# Side chains at the interface between a nanobody and the ribosomal protein eS24

The target is the small ribosomal subunit protein eS24 from a Candidatus Woesearchaeota archaeon.

Target sequence: MELTITGQKENALLQRKDVTATLSFDKATPSNAEVAKALAAKLSTSEDTIVVKRIEGGFGTTSAKVHALVYASAEQKLRIEPKKKAKKVEGAPAPAAK

Starting nanobody sequence: QVQLQESGGGLVQPGGSLRLSCAASGDISSNYRMGWYRQAPGHQRELVAVKLSNGDTRYTESVKGRFTISRDNARKMVYLQMNSLKPEDTAVYYCNAEDASYDSGYYEYYDYWGQGTQVTVSS

Predicted complex (target, then binder):
């Protein structure tokens, strides 16, 4: 999988960056966890600071557009991200890619 | 599905006040993050006020002390009280909600936007 950052927009009020990227792959669309790991490496930050909002790809395509949020810290992520209900499985990735 | 409807915009003189309202409908949790963005002609949309899910509020520097965000969970309403309005506050104001859930190892993220309400500050 290859990931290329195409845009970053600072959101100082939420202490995060709204990041867009393109993703190239040969097999099934990578999971949110795989994309978060690649983003963390690319941006020299922890996976804990990242939320993958969505991966936009067509059925049968080998490329996708990634929308993600990169927080200044894991603590800021916890303060800012909505909490809808308790996690069901510890260590489970964010929504799996379909 | 969630829908957001803004109201309360209008024309006001410098120094005046307006109260914007945002009604949320549909299946929206009380833990979602609500915020107000604005977009002036020729500018990018900017976040001006936010109420975090833990209840904390944050404001951009240009509106701090003049704008107040509040939330009525029972009525599914969010408000923006805008005092001491300046011509620079002229913009379309948008209500935004961010919501997320985990379900069986899946994390689903949603953001919702209203259609906007015009605020014009001019003599």
């Amino acid at each position: 999988m290859e990931l290329t950052i195409t845009g970053q927009k600072e959101n100082a009020l939420l202490q995060r960056k709204d990041v867009t990227a393109t993703l190239s792959f040969d097999k099934a669309t990578p999971s949110n966890a795989e994309v978060a790991k690649a983003l963390a490496a690319k941006l020299s930050t922890s996976e804990d600071t990242i939320v993958v909002k969505r991966i936009e790809g067509g059925f049968g395509t080998t490329s996708a557009k990634v929308h993600a949020l990169v927080y200044a810290s894991a603590e800021q992520k916890l303060r800012i991200e909505p909490k809808k209900k308790a996690k069901k499985v510890e260590g489970a990735p964010a929504p799996a890619a379909k | 599905q969630v829908q957001l409807q803004e109201s309360g915009g209008g024309l006001v003189q410098p120094g005046g006040s307006l109260r914007l309202s945002c009604a949320a409908s549909g299946d929206i949790s009380s833990n979602y993050r609500m915020g107000w963005y604005r977009q002036a002609p020729g500018h990018q949309r900017e976040l001006v006020a936010v109420k975090l899910s833990n209840g904390d509020t944050r404001y951009t520097e240009s509106v701090k002390g003049r704008f107040t965000i509040s939330r009525d969970n029972a009525r599914k309403m969010v408000y923006l009280q805008m005092n001491s309005l300046k011509p620079e506050d002229t913009a379309v104001y948008y209500c935004n909600a961010e919501d997320a859930s985990y379900d069986s190892g899946y994390y689903e993220y949603y953001d919702y936007w209203g259609q906007g309400t015009q605020v014009t500050v001019s003599s």

Every structure and binding effect described here is a computed prediction; none has been measured.

## The third loop, from Ser101 to Tyr109

The first variant has phenylalanine in place of Tyr106, in the binder's third loop (CDR3); residues are numbered straight along each chain. The change is predicted to be harmless, leaving the ranking about where it was. It removes a hydroxyl group and keeps the aromatic ring. The modelling gives no reliable placement for either the starting design or this variant, so the contacts cannot say what the hydroxyl was doing. The starting design remains the reference.

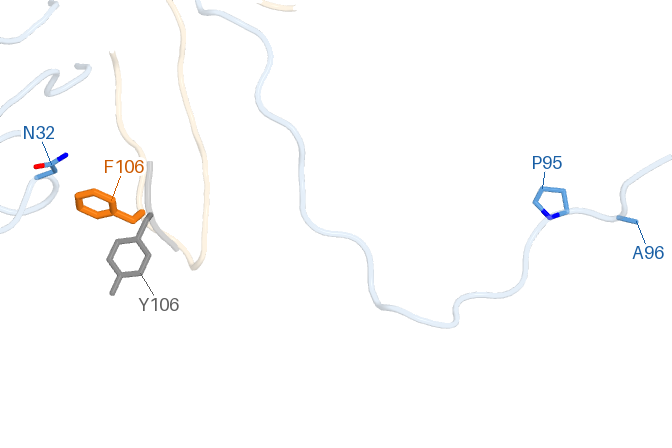
Phenylalanine in place of Tyr106, with the old side chain in gray, the new one in orange and the target's Asn32, Pro95 and Ala96 in blue. Here and below, any dashes link polar atoms that lie close in one sampled model; the text follows the consensus of the predictions, so the two can differ.

The next variant carries two changes in the same loop: threonine in place of Ser101 and methionine in place of Tyr109. Together they are predicted to be harmful, by a plain margin. Threonine adds little bulk to serine, while methionine replaces an aromatic ring with a flexible, nonpolar chain. Again neither model is placed reliably, and the two changes are not separated, so neither can be blamed. The reference is unchanged.

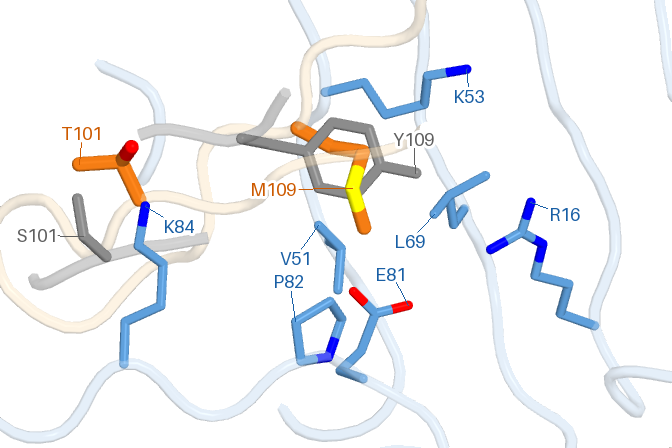
Threonine in place of Ser101 and methionine in place of Tyr109, near the target's Arg16, Val51, Lys53, Leu69, Glu81, Pro82 and Lys84.

Tryptophan in place of Ser104 is computed to be neutral. The new side chain is modelled against the target's Val89 and Ala94, near the target's C-terminal end. A large aromatic surface suits such nonpolar neighbors, yet the contact brings no predicted gain. What Ser104 touched before is unknown, because the reference has no dependable pose. The starting design stays in place.

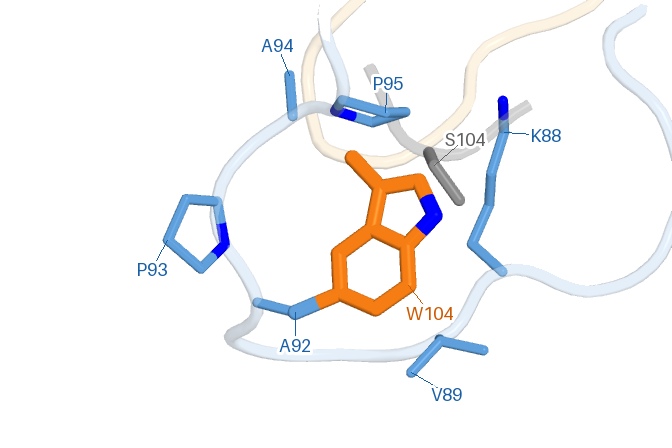
Tryptophan in place of Ser104, near the target's Lys88, Val89, Ala92, Pro93, Ala94 and Pro95.

## The first loop at Asn31

Aspartate in place of Asn31, in the binder's first loop (CDR1), makes no real difference to the calculation. The two side chains are similar in size, but aspartate is negatively charged. It is modelled against the target's Lys83, whose positive charge should welcome it, though no salt bridge appears. That may be why the ranking hardly moves. The reference is still the starting design.

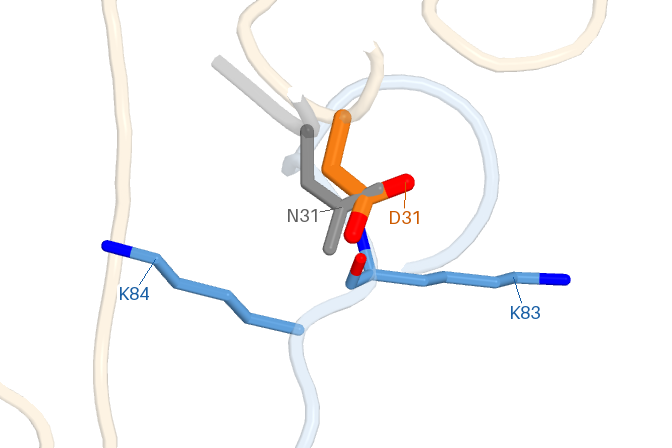
Aspartate in place of Asn31, near the target's Lys83 and Lys84.

## The third loop, from Glu98 to Asp103

Tyrosine in place of Asp99 is favored by the calculation, with a plain improvement over the reference. Tyr99 lies against the target's Lys84 and forms a hydrogen bond to it. The earlier contacts of Asp99 are not known with confidence. A likely reason for the gain is that tyrosine offers both a broad ring to cover the lysine's long chain and a polar hydroxyl. This change is carried forward, so the reference now has Tyr99.

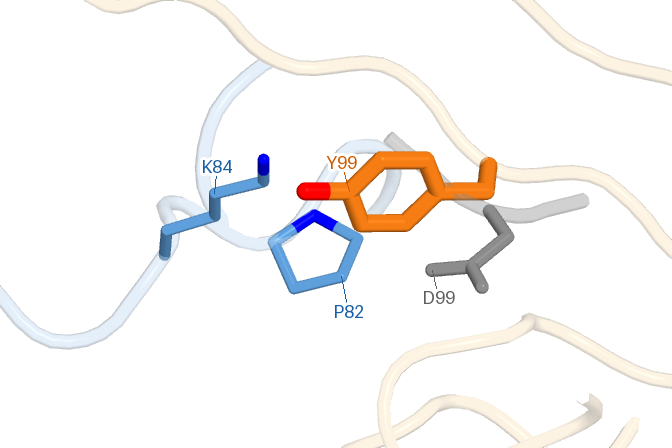
Tyrosine in place of Asp99, near the target's Pro82 and Lys84.

One position earlier, serine in place of Glu98 is strongly disfavored by the calculation. In the reference, Glu98 forms a salt bridge with the target's Arg16, although it also sits close to the target's Glu81, which has the same charge. Serine is short and uncharged, so it cannot form that salt bridge, and the variant no longer has a dependable pose. Losing the partner for Arg16 probably accounts for much of the drop. Glu98 stays in the reference.

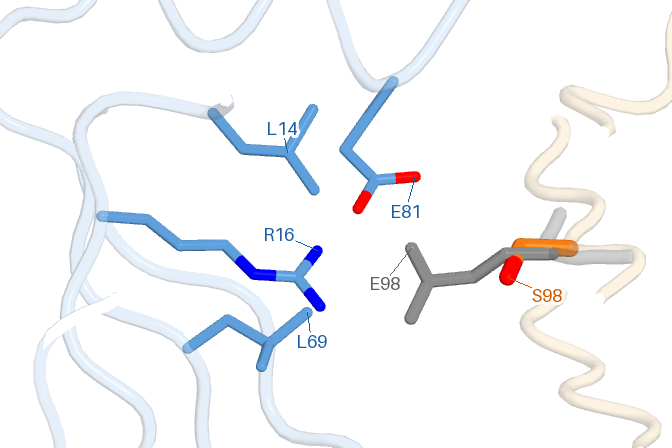
Serine in place of Glu98, laid onto the earlier design's pose, near the target's Leu14, Arg16, Leu69 and Glu81.

Tyrosine in place of Asp103 is predicted to be harmless, with a ranking about equal to the reference. Asp103 has no lasting contact with the target, so little is lost. Tyr103 makes only slight contact with the target's Lys84, Lys85 and Lys87, which suggests that a larger side chain gains little here unless it finds a firm surface. The reference keeps Asp103.

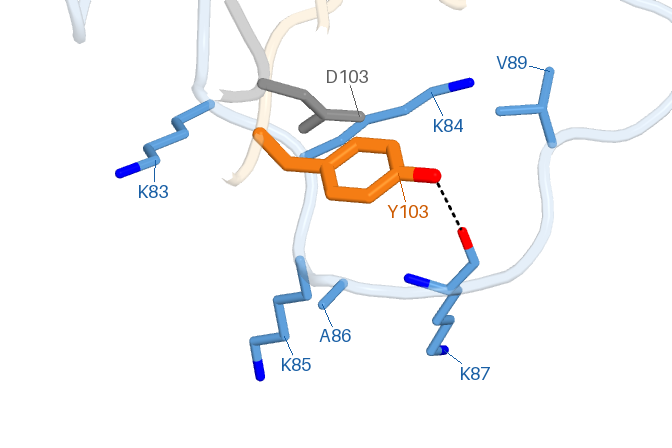
Tyrosine in place of Asp103, near the target's Lys83, Lys84, Lys85, Ala86, Lys87 and Val89.

## The second loop and its neighbors

This variant pairs arginine in place of Ser53, in the second loop (CDR2), with histidine in place of Tyr109 in the third. The pair is expected to enhance affinity by a large margin. Ser53 rests on the target's Pro82, whereas the side chain of Arg53 forms a hydrogen bond to the backbone of the target's Ile80. At the other position, Tyr109 covers the target's Lys53 and Leu69, and His109 keeps only Lys53.

The surroundings change too. The binder's Arg33 gives up its hydrogen bond to the backbone of Ile80, its packing on Ile80 and its salt bridge with the target's Glu81. In exchange, the binder's Val50 and Thr60 settle against the target's Leu13, and the binder's Arg58 forms a hydrogen bond to the target's Gln76. The gain may come from this wider set of contacts, but it belongs to the pair, not to either change alone. Both are carried forward, so the reference now has Tyr99, Arg53 and His109.

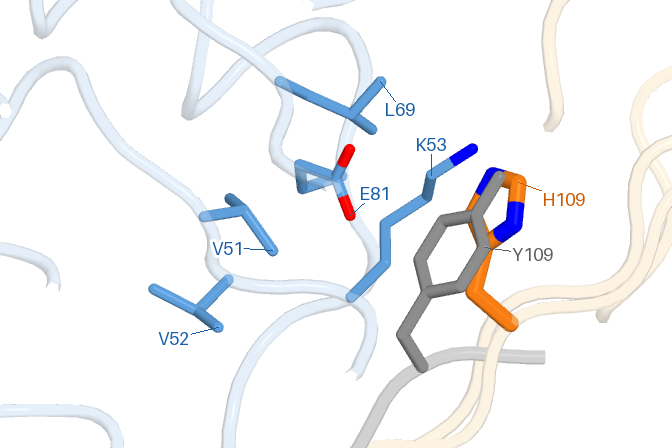
The histidine in place of Tyr109, from the variant that also has arginine in place of Ser53, near the target's Val51, Val52, Lys53, Leu69 and Glu81.

Next come glutamine in place of Arg33, in the first loop, and lysine in place of Ala100, in the third. Together they are computed to be neutral. Arg33 packs against the target's Leu14 but lies close to the target's Arg16, a like charge; Gln33 only grazes Leu14 and Ile80. Ala100 sits on the target's Pro82. Lys100 keeps that contact and adds a salt bridge with Glu81 and a hydrogen bond to the target's Tyr71, but it brings a positive charge near Arg16. The binder's Arg53 and Tyr107 also come to rest on Pro82. Gains and losses may roughly cancel, though the pair cannot be divided. The reference is unchanged.

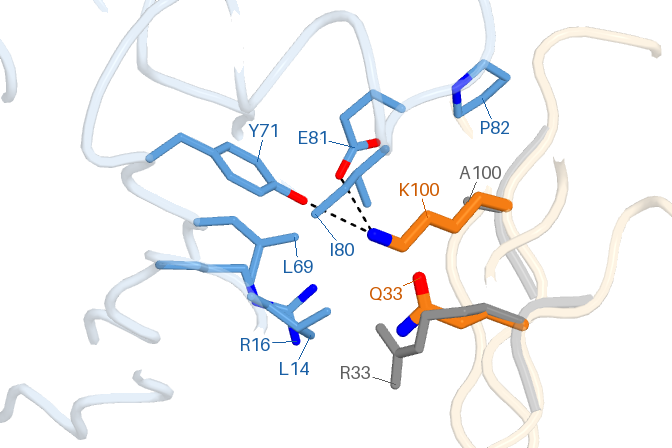
Glutamine in place of Arg33 and lysine in place of Ala100, near the target's Leu14, Arg16, Leu69, Tyr71, Ile80, Glu81 and Pro82.

Another pair puts leucine in place of Arg58, in the second loop, and tyrosine in place of His109. It is expected to reduce affinity severely. Arg58 packs on the target's Leu13 and forms hydrogen bonds to that residue's backbone and to Gln76, while lying near the like-charged Arg79. Leu58 keeps only the packing on Leu13. Tyr109 makes more contacts than His109 did: it covers the target's Val51, Lys53, Leu69 and Glu81, with a hydrogen bond to Glu81.

Elsewhere, the binder's Asp56 gains a salt bridge with Arg79, and its Tyr107 packs on Pro82. Contacts from the binder's Arg33 to Leu14, Thr60 to Leu13 and Tyr102 to Pro82 disappear. The listed contacts do not clearly explain so large a loss, and this variant alone cannot assign it. The reference keeps Arg58 and His109.

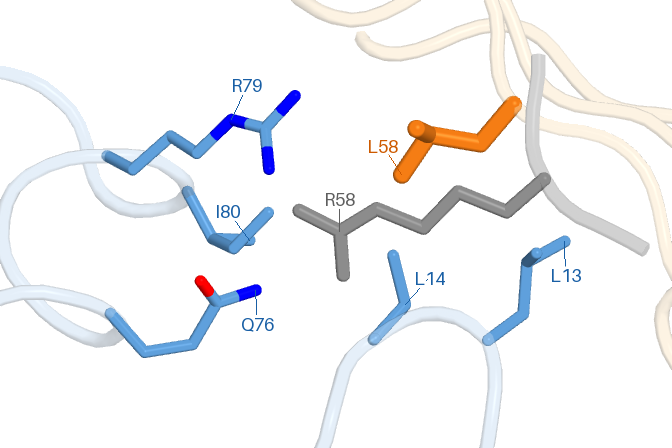
The leucine in place of Arg58, from the variant that also has tyrosine in place of His109, near the target's Leu13, Leu14, Gln76, Arg79 and Ile80.

Aspartate in place of Tyr107, in the third loop, is computed to be highly unfavorable. Tyr107 packs on the target's Val51, Lys53 and Glu81 and forms a hydrogen bond to Glu81. Asp107 touches the target's Asn32, Val51 and Val52 only lightly, and the whole pose shifts. The binder's Val50 loses Leu13, Arg53 loses the backbone of Ile80, and Arg58 loses Gln76. New contacts from the binder's Tyr102 to Lys77 and Glu81, and a salt bridge from its Asp111 to Lys53, do not make up for this. Aspartate lacks the aromatic surface that tyrosine supplies, which probably matters here. Tyr107 remains.

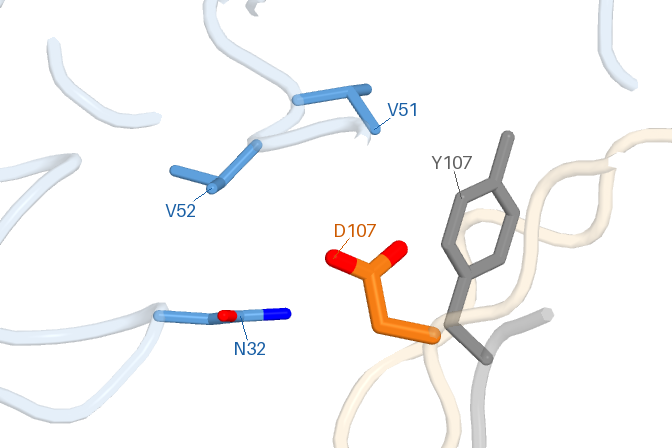
Aspartate in place of Tyr107, with the old binder laid onto the new pose, near the target's Asn32, Val51 and Val52.

Leucine in place of Arg58, now on its own, is predicted to be harmless. It gives up the hydrogen bonds to Leu13's backbone and Gln76 but still packs on Leu13. The binder's Asp56 forms a salt bridge with Arg79 and its Tyr107 packs on Pro82, while Arg33 loses Leu14. Removing a positive charge near Arg79 may offset the lost hydrogen bonds.

This result also clarifies the earlier pair, which was compared with the same reference: with Leu58 present, it is tyrosine at position 109 that carries the predicted penalty. The reference still has Arg58.

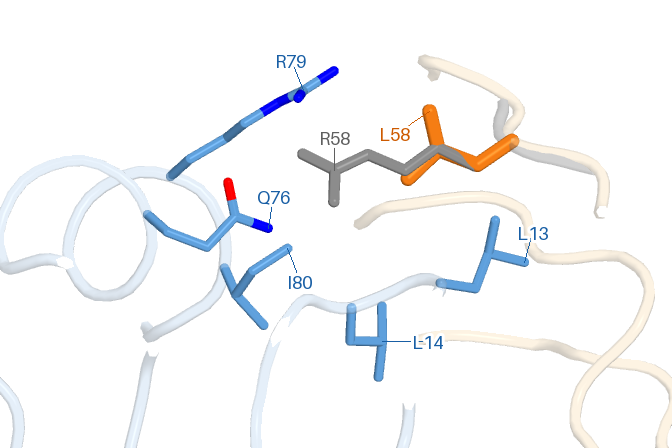
Leucine in place of Arg58, near the target's Leu13, Leu14, Gln76, Arg79 and Ile80.

Valine in place of Arg58 is strongly disfavored by the calculation. Like leucine, valine cannot replace arginine's hydrogen bonds, but it is also shorter. It may therefore cover Leu13 less well, although the variant has no reliable pose in which to check this. Arg58 stays.

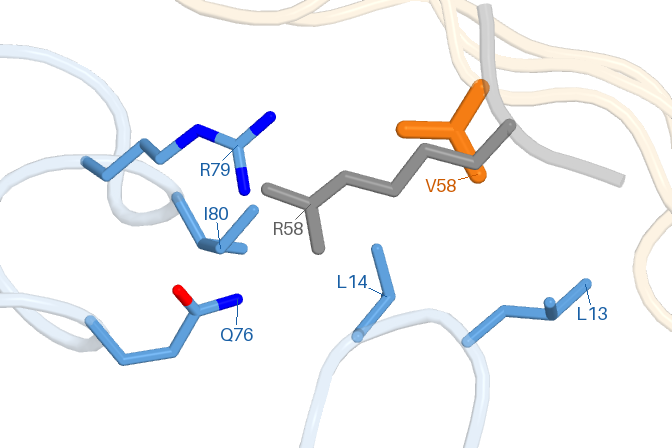
Valine in place of Arg58, near the target's Leu13, Leu14, Gln76, Arg79 and Ile80.

Back in the third loop, arginine in place of Ser101 is predicted to be harmful, by a plain margin. Both side chains make only slight contact with the target's Pro82, so the added length and charge gain nothing visible. Meanwhile, the binder's Arg53 loses its hydrogen bond to the backbone of Ile80, which may explain the decline. Ser101 is kept.

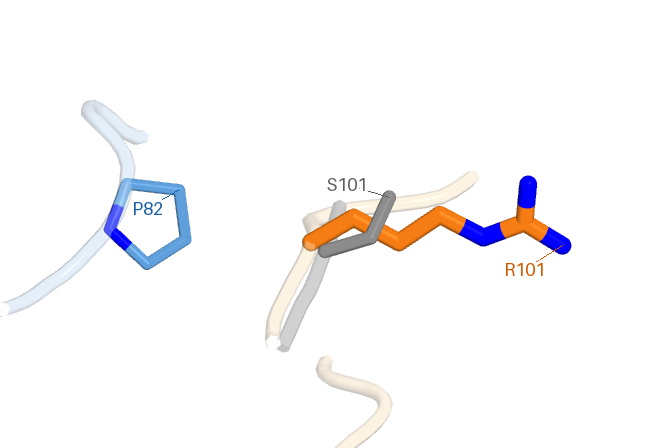
Arginine in place of Ser101, near the target's Pro82.

## The first loop at position 33

Methionine in place of Arg33 is computed to be highly favorable. Arg33 packs on the target's Leu14 but holds its positive charge close to Arg16. Met33 has no charge and packs on both Leu14 and Ile80. Its flexible, nonpolar chain probably suits these two residues better. The binder's Arg53 also gains packing on Pro82, while Glu98 now lies near the like-charged Glu81, a possible small cost. The change is carried forward, so the reference has Tyr99, Arg53, His109 and Met33.

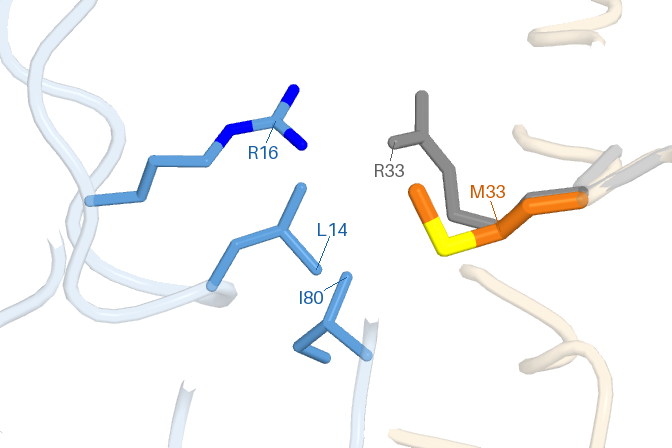
Methionine in place of Arg33, near the target's Leu14, Arg16 and Ile80.

## The second and third loops with Met33 in place

Leucine in place of Arg58 and tyrosine in place of His109 now appear together beside Met33. The pair is again computed to be unfavorable, this time by a plain margin. Leu58 keeps Leu13 but loses the hydrogen bonds to its backbone and to Gln76. Tyr109 packs on Val51, Lys53 and Leu69 and forms a hydrogen bond to Glu81, while the binder's Tyr107 loses its own bond to Glu81.

The binder's Leu52 and Asp56 gain contact with Arg79, the latter through a salt bridge, and Tyr107 gains Pro82 as Tyr102 loses it. One tyrosine may simply be taking over the other's role at Glu81, though the pair is not separated on this reference. Arg58 and His109 stay.

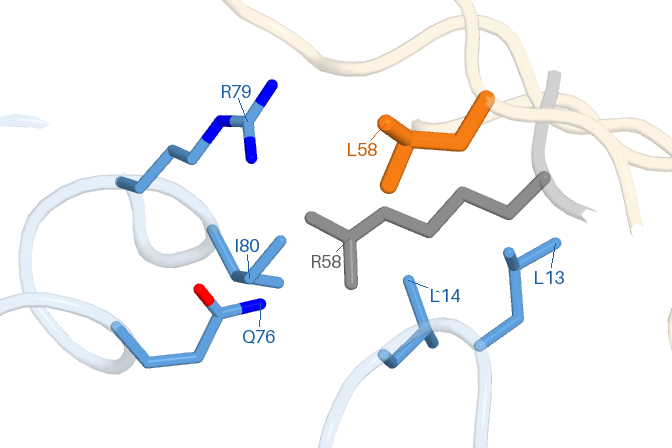
The leucine in place of Arg58, from the variant that also has tyrosine in place of His109, near the target's Leu13, Leu14, Gln76, Arg79 and Ile80.

Proline in place of Ala100 is expected to reduce affinity by a large margin. Both residues pack on the target's Pro82, and the binder's Arg53 even gains a hydrogen bond to the backbone of Glu81. The contacts therefore do not explain the result. Proline restricts the backbone, so a strained or reshaped loop is a plausible cause, but only an inference. The reference keeps Ala100.

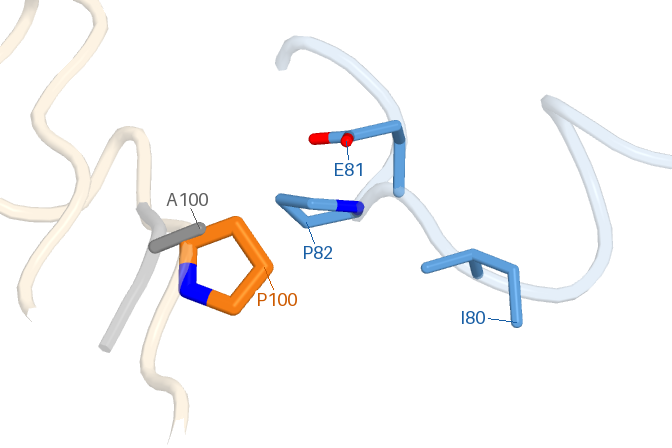
Proline in place of Ala100, near the target's Ile80, Glu81 and Pro82.

The best design overall is therefore the reference with Met33, Arg53, Tyr99 and His109, which is predicted to be far better than the starting nanobody.

Best design sequence: QVQLQESGGGLVQPGGSLRLSCAASGDISSNYMMGWYRQAPGHQRELVAVKLRNGDTRYTESVKGRFTISRDNARKMVYLQMNSLKPEDTAVYYCNAEYASYDSGYYEHYDYWGQGTQVTVSS

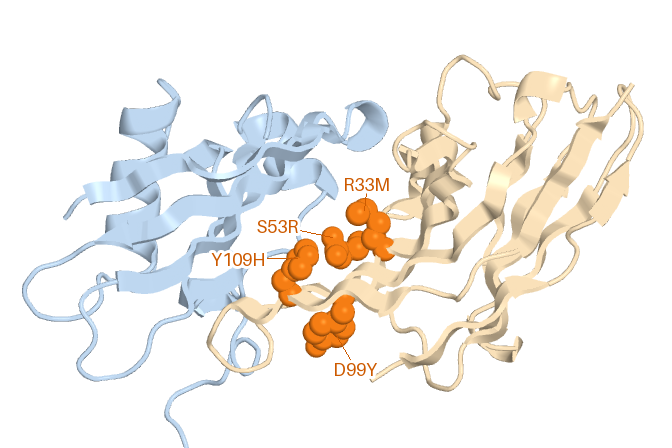
The whole final complex, with the target in pale blue, the binder in pale orange and the side chains that differ from the start as orange spheres.

## What this target wants from a binder

The predictions favor a binder that covers the target's nonpolar Leu13, Leu14 and Ile80 while answering the charges around them. Position 33 favors a flexible, nonpolar side chain: methionine far outranks arginine, whose charge sits near Arg16. Glutamine there, tested only alongside Lys100, brings no gain. The binder's Leu47, Val50 and Thr60 add packing on Leu13, and Leu47 also reaches Leu14.

Position 98 needs a negative charge for Arg16, since serine is costly. Position 107 favors tyrosine, which packs on Val51 and bonds to Glu81; aspartate fails there in the calculation. At position 53, arginine reaches the backbone of Ile80 and packs on Pro82, but its benefit was predicted only together with His109.

Position 58 should cover Leu13. Arginine and leucine rank about equally when changed alone, and valine does much worse. Position 109 favors histidine over tyrosine when Leu58 is present, even though tyrosine makes more contacts, so contact count is a poor guide there. Tyrosine at position 99 helped when it was introduced, but its contact with Lys84 is absent from the best design's interface, so its continuing role is uncertain.

The predictions advise against proline at position 100 and arginine at position 101. Extra bulk at positions 103 and 104, reaching toward the target's C-terminal end, brought no predicted gain, although both were tried on earlier references.